The target is a bacterial CoA-binding domain-containing protein, possibly just one domain of it. The binder is a nanobody, and both chains are numbered sequentially, without an antibody numbering scheme.

Target sequence: MAEKKGEILVSDRQIKKVLEQAKTIAVVGLSPKPERDSHDVSRYMQQNGYVIIPVRPAQKEILGEKAYKTLDLVPGPVDIVNVFRKSEDVIHHVDEAIAVGCKVFWMQLGIENREAAERLTDHGIDVIMNRCIKVDHASYFKKNILI

Starting nanobody: DVQLVESGGGLVQAGGSLRVSCAASGRTLSDYTVGWFRQAPGKEREFVAAIRWFEGSTYYADSVKGRFTISRDSAKNTVYLQMNSLKPEDTAVYYCAAGEDDYDDDVPDESEYDYWGQGTQVTVSS

Structure prediction before any mutation:
Amino acid sequence: MAEKKGEILVSDRQIKKVLEQAKTIAVVGLSPKPERDSHDVSRYMQQNGYVIIPVRPAQKEILGEKAYKTLDLVPGPVDIVNVFRKSEDVIHHVDEAIAVGCKVFWMQLGIENREAAERLTDHGIDVIMNRCIKVDHASYFKKNILI
Amino acid sequence: DVQLVESGGGLVQAGGSLRVSCAASGRTLSDYTVGWFRQAPGKEREFVAAIRWFEGSTYYADSVKGRFTISRDSAKNTVYLQMNSLKPEDTAVYYCAAGEDDYDDDVPDESEYDYWGQGTQVTVSS
């Protein structure tokens, strides 16, 4: 069966829908150190009901979850692959993400890779770039209502 | 997985030169920073030099700047440490290590190097 092309998602409506539908997040580059952004962001998502699957080569466990050495070893599929890698390094995870299977490949704030995005969308995977998953989640679901 | 094997250690006279090598097997080093550390008898292990594999930026401890040069050969999946103007205080076991940076960091802390070689002895005689 031919796969439909994925899209680069840019609107709040699209991204909010991703977060509403997702349950599992594989986090590539998740640090075991609490002071790192990747740890803080993932802890926030875990505290808000998402299943976090850490990917970090030398770690056995992060945030109380079994850590996997590489993304393709994660028992898939997952809903989101959230990547905390430098933009120039993202491309090395594309084939792994395709192999494990994901609906959305989410490059964290400050991370963009157009070559990776093209390959992912050609394989039917939606892509988010240069956005913080914690900030987006908080803005959509934790906003104060002005009366 | 990455396996690291150091080679090229040996005995050299003060003022001499030596090149140590770190060959990686398994996965490529393209997502890693490769560092050299050294440990003299009775001392703590210390950072010597590092290179970001894909981008190529290099970093050196102050004690070796101007004397040591780190480089890489992508075709051989190998990192080199060229050590010139060697001193007796450079005597140590030299360890190669590879680790992932955090995405907003240039060089991993020693605790963040995931893979370590077995070490190669460098001895500088006076």

The site consists mostly of loops. Here the target presents basic K33, R36, R56, R85 and K86, acidic D37, E88 and D89, and nonpolar P57, A58, F84 and I111. Every structure and binding outcome here comes from prediction, with nothing measured. Each design modifies the best design so far, and its substitutions carry forward only if it ranks higher.

## Design 1: E55Y, D101E, D104E

With E55Y in CDR2 and D101E and D104E in CDR3, the design ranks far higher than the start. Binder E55 only grazes target E88, whereas Y55 hydrogen-bonds to target R85 and H93 and rests against D89 and H92. Position 101 moves its backbone hydrogen bond from target R85 to R56, and 104 stays near target D37. Replacing a carboxylate with a ring beside acidic residues plausibly helps, but the pose also shifts, so the tyrosine cannot take sole credit. All three carry forward.

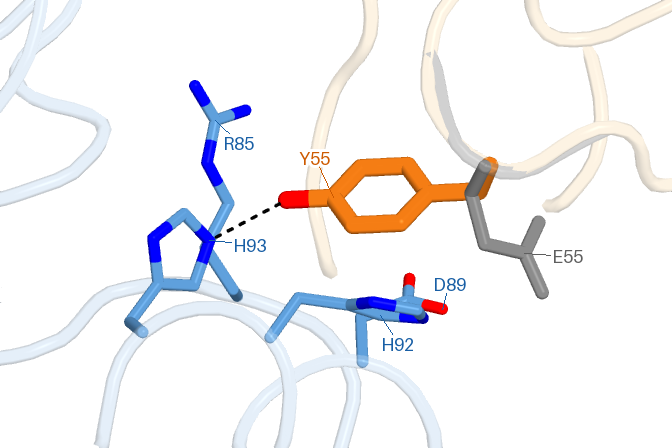
E55Y with the old binder laid onto the new pose, showing the old side chain in gray, the new in orange, and target R85, D89, H92 and H93 in blue. Each close-up shows one of several predicted models, with close polar atoms joined by dashes; the description keeps to bonds found in a majority of the models.

## Design 2: D102E

D102E in CDR3 leaves the ranking about the same. The longer acid keeps the salt bridge to target R36 and also reaches S31 and R56, while binder E100 loses its hydrogen bond to target S31. Gains and losses across the interface may cancel, and D102 stays.

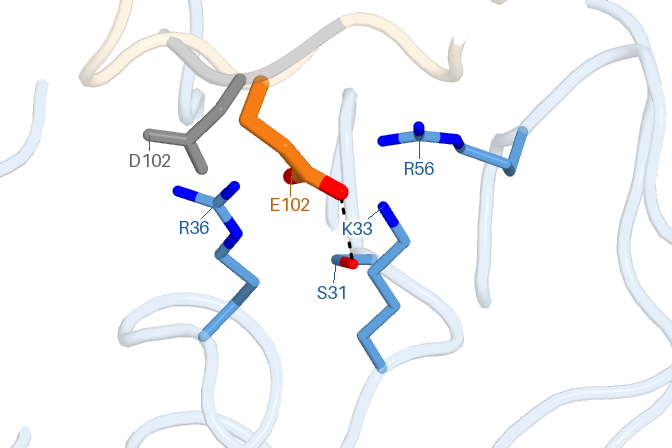
D102E beside target S31, K33, R36 and R56.

## Design 3: D31F, E100Y, D102W

Combining D31F in CDR1 with E100Y and D102W in CDR3 has a large negative predicted effect. Beforehand, binder D31 forms a salt bridge with target R56, while binder E100 and D102 pair with target R36. Afterward, the nanobody cannot be placed reliably. Bulky neutral rings probably cannot replace this charge pairing.

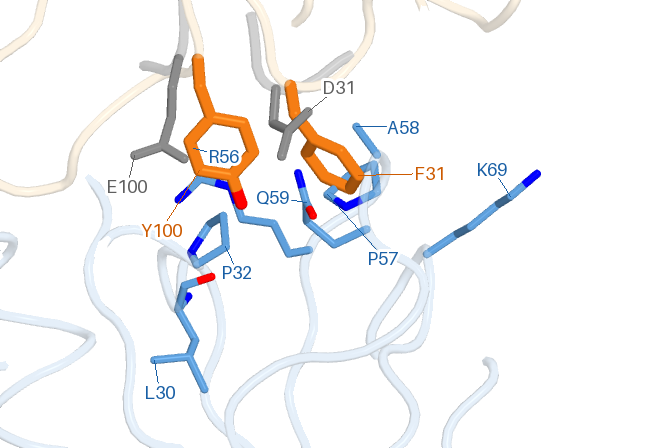
E100Y and D31F laid onto the earlier pose, near target P32, R56, P57 and A58.

## Design 4: S30L, R52Q, Y103M

The modelled interaction gets weaker with S30L, R52Q and Y103M, one in each CDR. L30 adds contact with target A58, but Q52 trades a salt bridge to target D89 for a hydrogen bond to R85. M103 still lies against target F84 and R85 but misses I111. Either loss could matter.

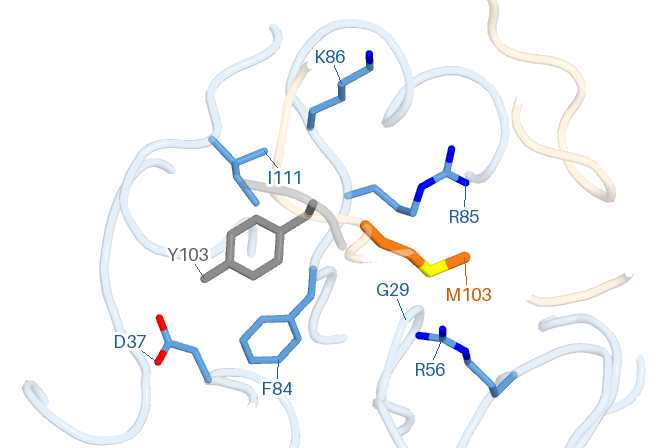
Y103M among target D37, F84, R85, K86 and I111.

## Design 5: D31M, Y32V, D106T

This design, with D31M and Y32V in CDR1 and D106T in CDR3, ranks far lower. It removes the acids that pair with target R56 and K86, along with a ring that touches target A58. No dependable pose emerges, so blaming the lost charges is only an inference.

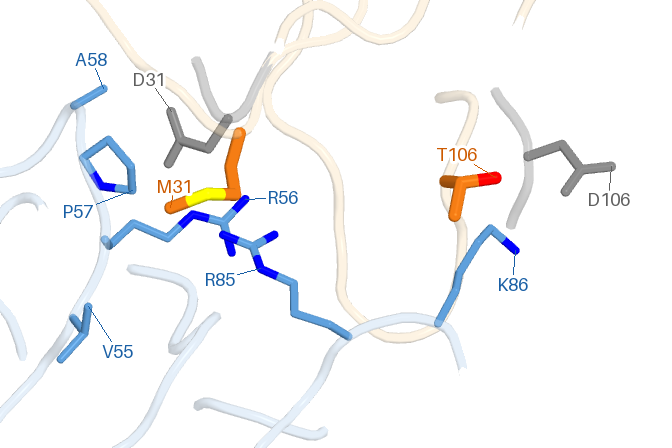
D31M and D106T laid onto the earlier pose, with target R56, P57, A58 and K86.

## Design 6: E104D

Reversing an earlier CDR3 substitution with E104D has a negative predicted effect. Both acids sit near the like charge of target D37, so the local contacts do not explain it. Elsewhere, CDR1 loses some packing against target P57 and A58. The reversal does suggest that E104 contributes to the gain in design 1.

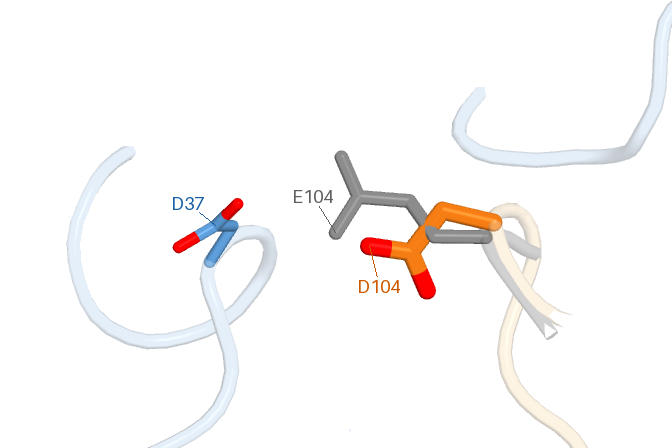
E104D next to target D37.

## Design 7: E100Y, Y103W

With E100Y and Y103W in CDR3, the modelled interaction gets much weaker. Y100 touches target R56, P57 and R85 but gives up the salt bridge to R36. W103 retains the tyrosine's contacts and adds target G110. The pose shifts, and binder R27 and T28 lose their packing against target A58. The larger rings may fit only at the expense of other contacts.

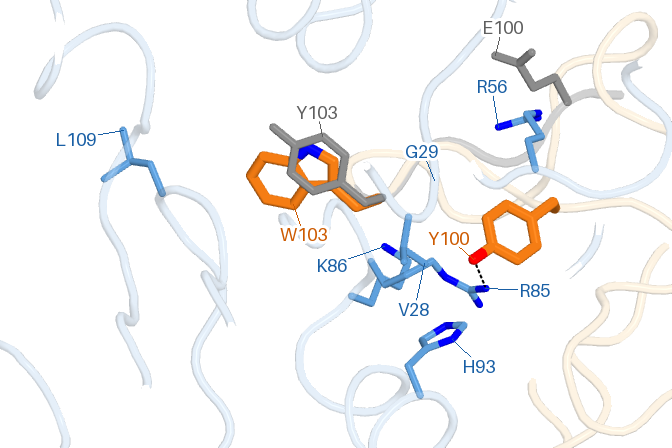
Y103W and E100Y with target G29, R56, R85 and K86.

## Design 8: S30W, Y103A

S30W in CDR1 and Y103A in CDR3 together rank far lower. Alanine removes the ring lying against target F84, R85 and I111, while tryptophan adds bulk beside target P57. The nanobody's placement becomes uncertain, perhaps through lost packing, crowding or both.

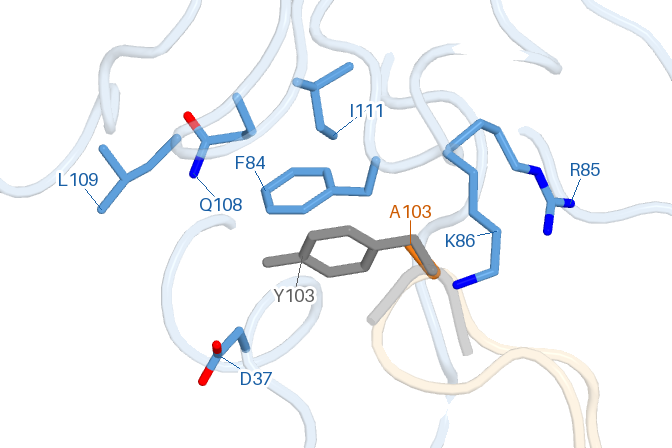
Y103A facing target F84, R85, K86 and I111.

## Design 9: Y103Q

On its own, Y103Q has a large negative predicted effect. Changing this one CDR3 residue is enough to leave the pose unresolved. Target F84, I111 and the aliphatic stem of R85 offer a nonpolar surface, which likely suits a ring much better than a flexible polar amide.

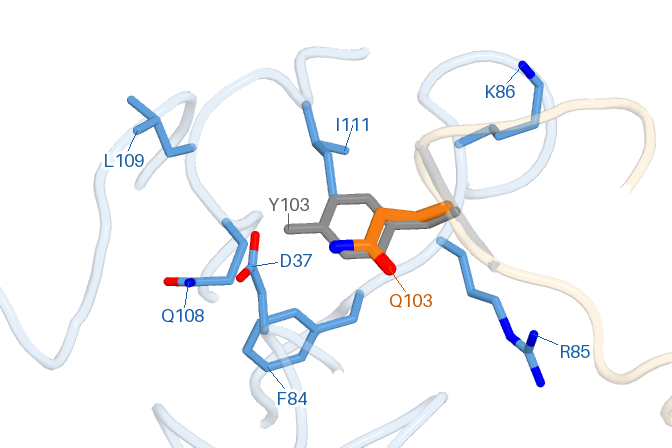
Y103Q with target D37, F84, R85 and I111.

## Design 10: D106E, E112D

The design carrying D106E and E112D in CDR3 ranks lower. Salt bridges from binder D106 to target K86 and from binder E112 to target R36 both fade to marginal contact. The charges are unchanged, so side-chain length appears to matter for placing each carboxylate.

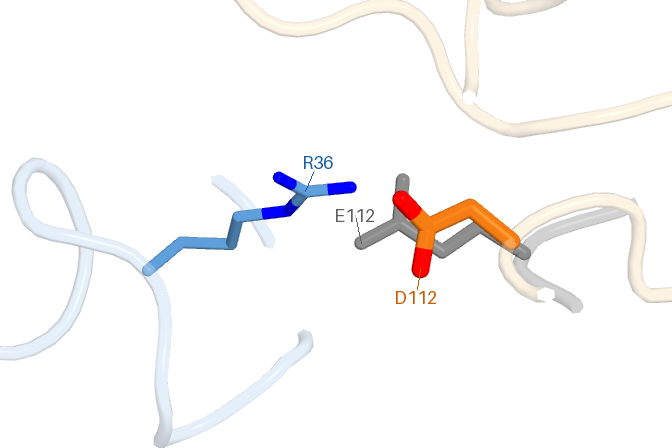
E112D beside target R36.

## Design 11: E101L

The modelled interaction gets much weaker with E101L in CDR3. Binder E101 makes a backbone hydrogen bond with target R56 and sits near acidic D89, so removing its charge might look harmless. Yet leucine yields no trustworthy pose. The contacts do not explain this, though the charged surroundings may disfavor a hydrophobic side chain.

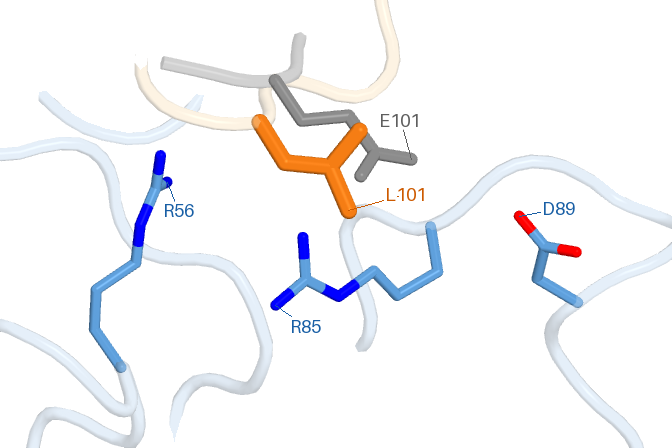
E101L among target R56, R85 and D89.

## Design 12: Y32L, Y103V

For Y32L in CDR1 with Y103V in CDR3, the predicted effect is negative. L32 loses contact with target A58, and V103 touches target F84, R85 and K86 but no longer I111. As with methionine at 103, a pose survives, suggesting that a medium-sized nonpolar side chain does part of the tyrosine's job.

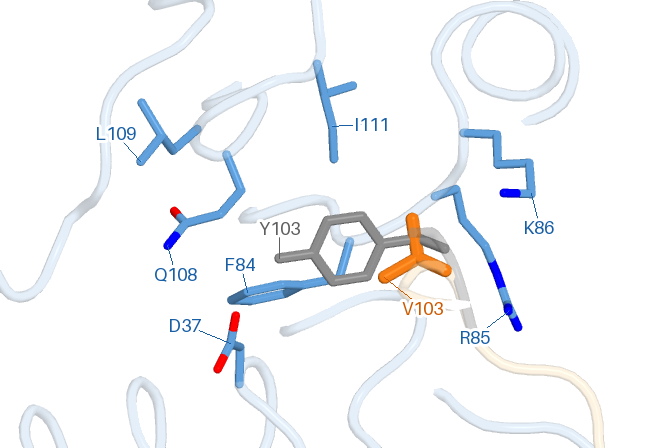
Y103V near target F84, R85, K86 and I111.

## Design 13: D31N, E104G

Pairing D31N in CDR1 with E104G in CDR3 gives a design that ranks far lower. Asparagine cannot keep the salt bridge to target R56, and glycine may loosen the loop even as it removes a charge near target D37. The pose is too uncertain to test either idea.

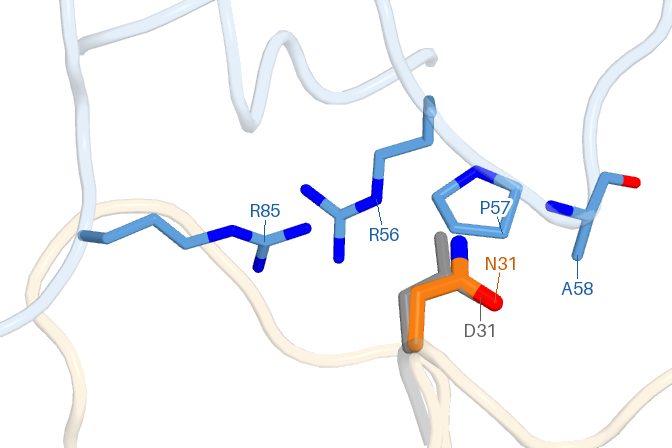
D31N laid onto the earlier pose, with target R56, P57, A58 and R85.

## Design 14: R52F, D102R

R52F in CDR2 and D102R in CDR3 make the modelled interaction much weaker. The first removes the binder's salt bridge to target D89, and the second puts a positive charge where an acid paired with target R36. No reliable pose results, plausibly because the charges no longer match.

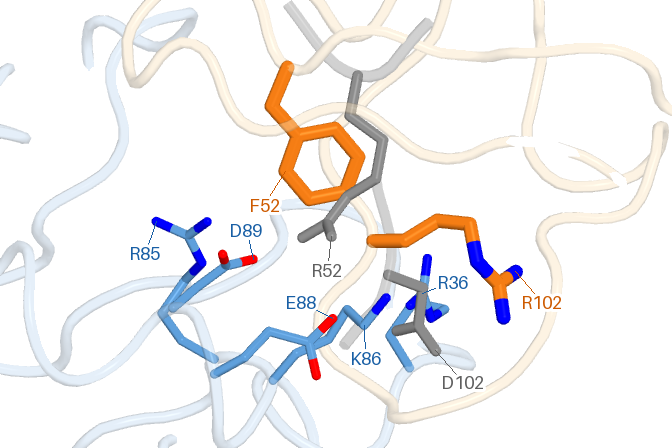
R52F and D102R with target R36, K86, E88 and D89.

## Design 15: S30D

With S30D in CDR1, the design ranks higher. Serine and aspartate both rest against target P57, so direct contacts do not account for the gain. Longer-range attraction to the site's basic residues is one possibility. D30 carries forward.

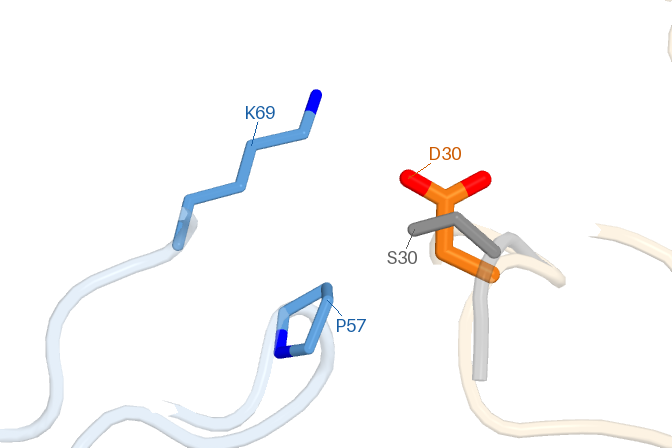
S30D near target P57 and K69.

## Design 16: D30P, Y55K, Y103N

The predicted effect of D30P, Y55K and Y103N, spanning all three CDRs, is strongly negative. Proline removes the new acid beside target P57, lysine replaces a ring hydrogen-bonded to target R85 and H93, and asparagine replaces the ring against target F84 and I111. The nanobody has no well-defined placement. Design 9 suggests that a polar amide at 103 could alone be enough.

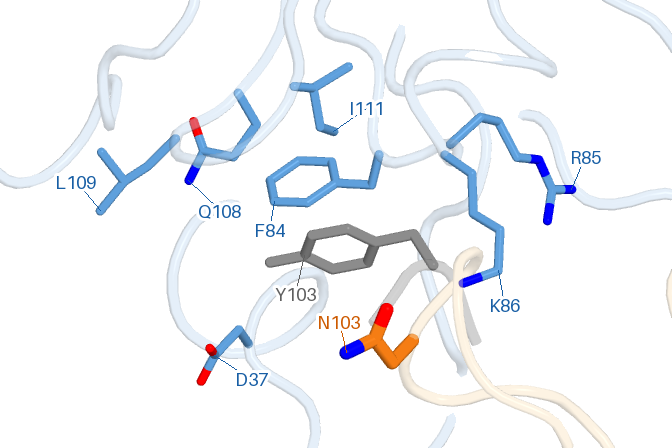
Y103N laid onto the earlier pose, with target F84, R85, K86 and I111.

## Design 17: E104N, D105W

The modelled interaction gets stronger with E104N and D105W in CDR3. N104 turns a like-charge encounter with target D37 into a hydrogen bond. Position 105 gives up a backbone hydrogen bond with target K86, and its new ring lies against target R36, a common pairing for tryptophan and arginine. Binder Y103 also loses its backbone bond with target K86 but gains packing against D37. Both substitutions carry forward, though this design cannot separate their effects.

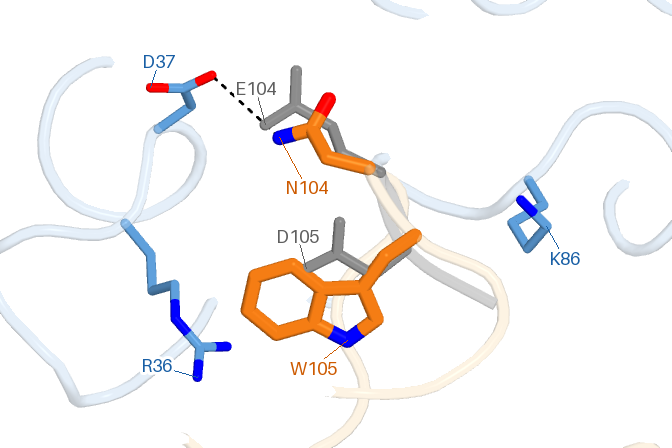
D105W and E104N with target R36, D37 and K86.

## Design 18: W105D

Restoring the CDR3 aspartate with W105D ranks lower. The backbone hydrogen bond with target K86 returns, but the packing against target R36 goes, as does that of binder Y103 against target D37. Since N104 is unchanged, the tryptophan itself contributes, perhaps because target R36 already has acidic partners and gains more from a ring. W105 stays.

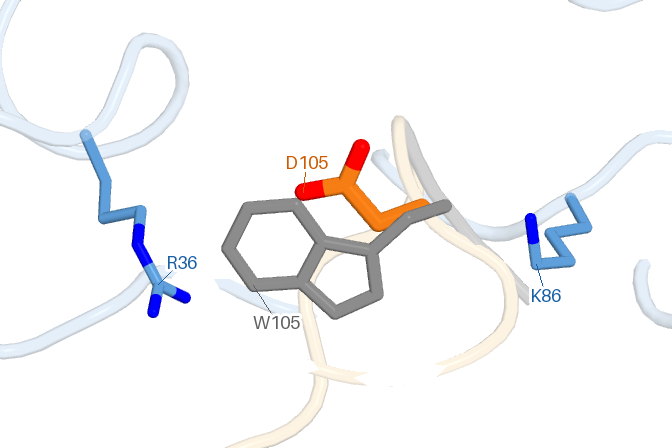
W105D beside target R36 and K86.

## What this target wants

Design 17 is the best overall and ranks far higher than the start, with a confidently predicted interface. It carries S30D, E55Y, D101E, D104N and D105W.

Final nanobody: DVQLVESGGGLVQAGGSLRVSCAASGRTLDDYTVGWFRQAPGKEREFVAAIRWFYGSTYYADSVKGRFTISRDSAKNTVYLQMNSLKPEDTAVYYCAAGEEDYNWDVPDESEYDYWGQGTQVTVSS

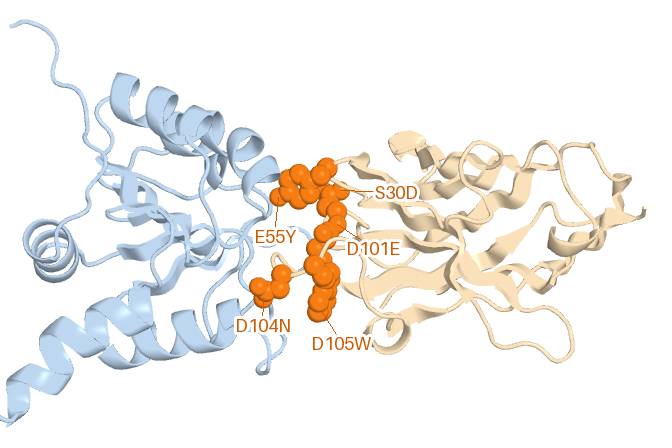
The final complex, with the target pale blue, the binder pale orange and side chains that differ from the start as orange spheres.

The predictions favor well-placed acids facing the target's basic loops. Binder D31 and E100 pair with target R56; binder E100, D102 and E112 with target R36; binder D106 with target K86; and binder D114 with target K33. In the binder, aspartate is also preferred to serine at 30 and glutamate to leucine at 101, while either acid serves at 102. Opposite the target's acids the preference changes: binder R52 pairs with target D89, and neutral N104 hydrogen-bonds to target D37.

The predictions also favor aromatic rings at particular binder positions: Y55 against target R85, H92 and H93, Y103 against target F84, R85 and I111, and W105 against target R36. Every design that replaces Y103 ranks lower, although only glutamine is tried alone.

Mostly on the evidence of combined substitutions, the predictions argue against neutralizing or reversing the salt-bridging residues, changing the lengths of the acids at 106 and 112 together, and putting bulky rings at binder positions 31, 100 and 102.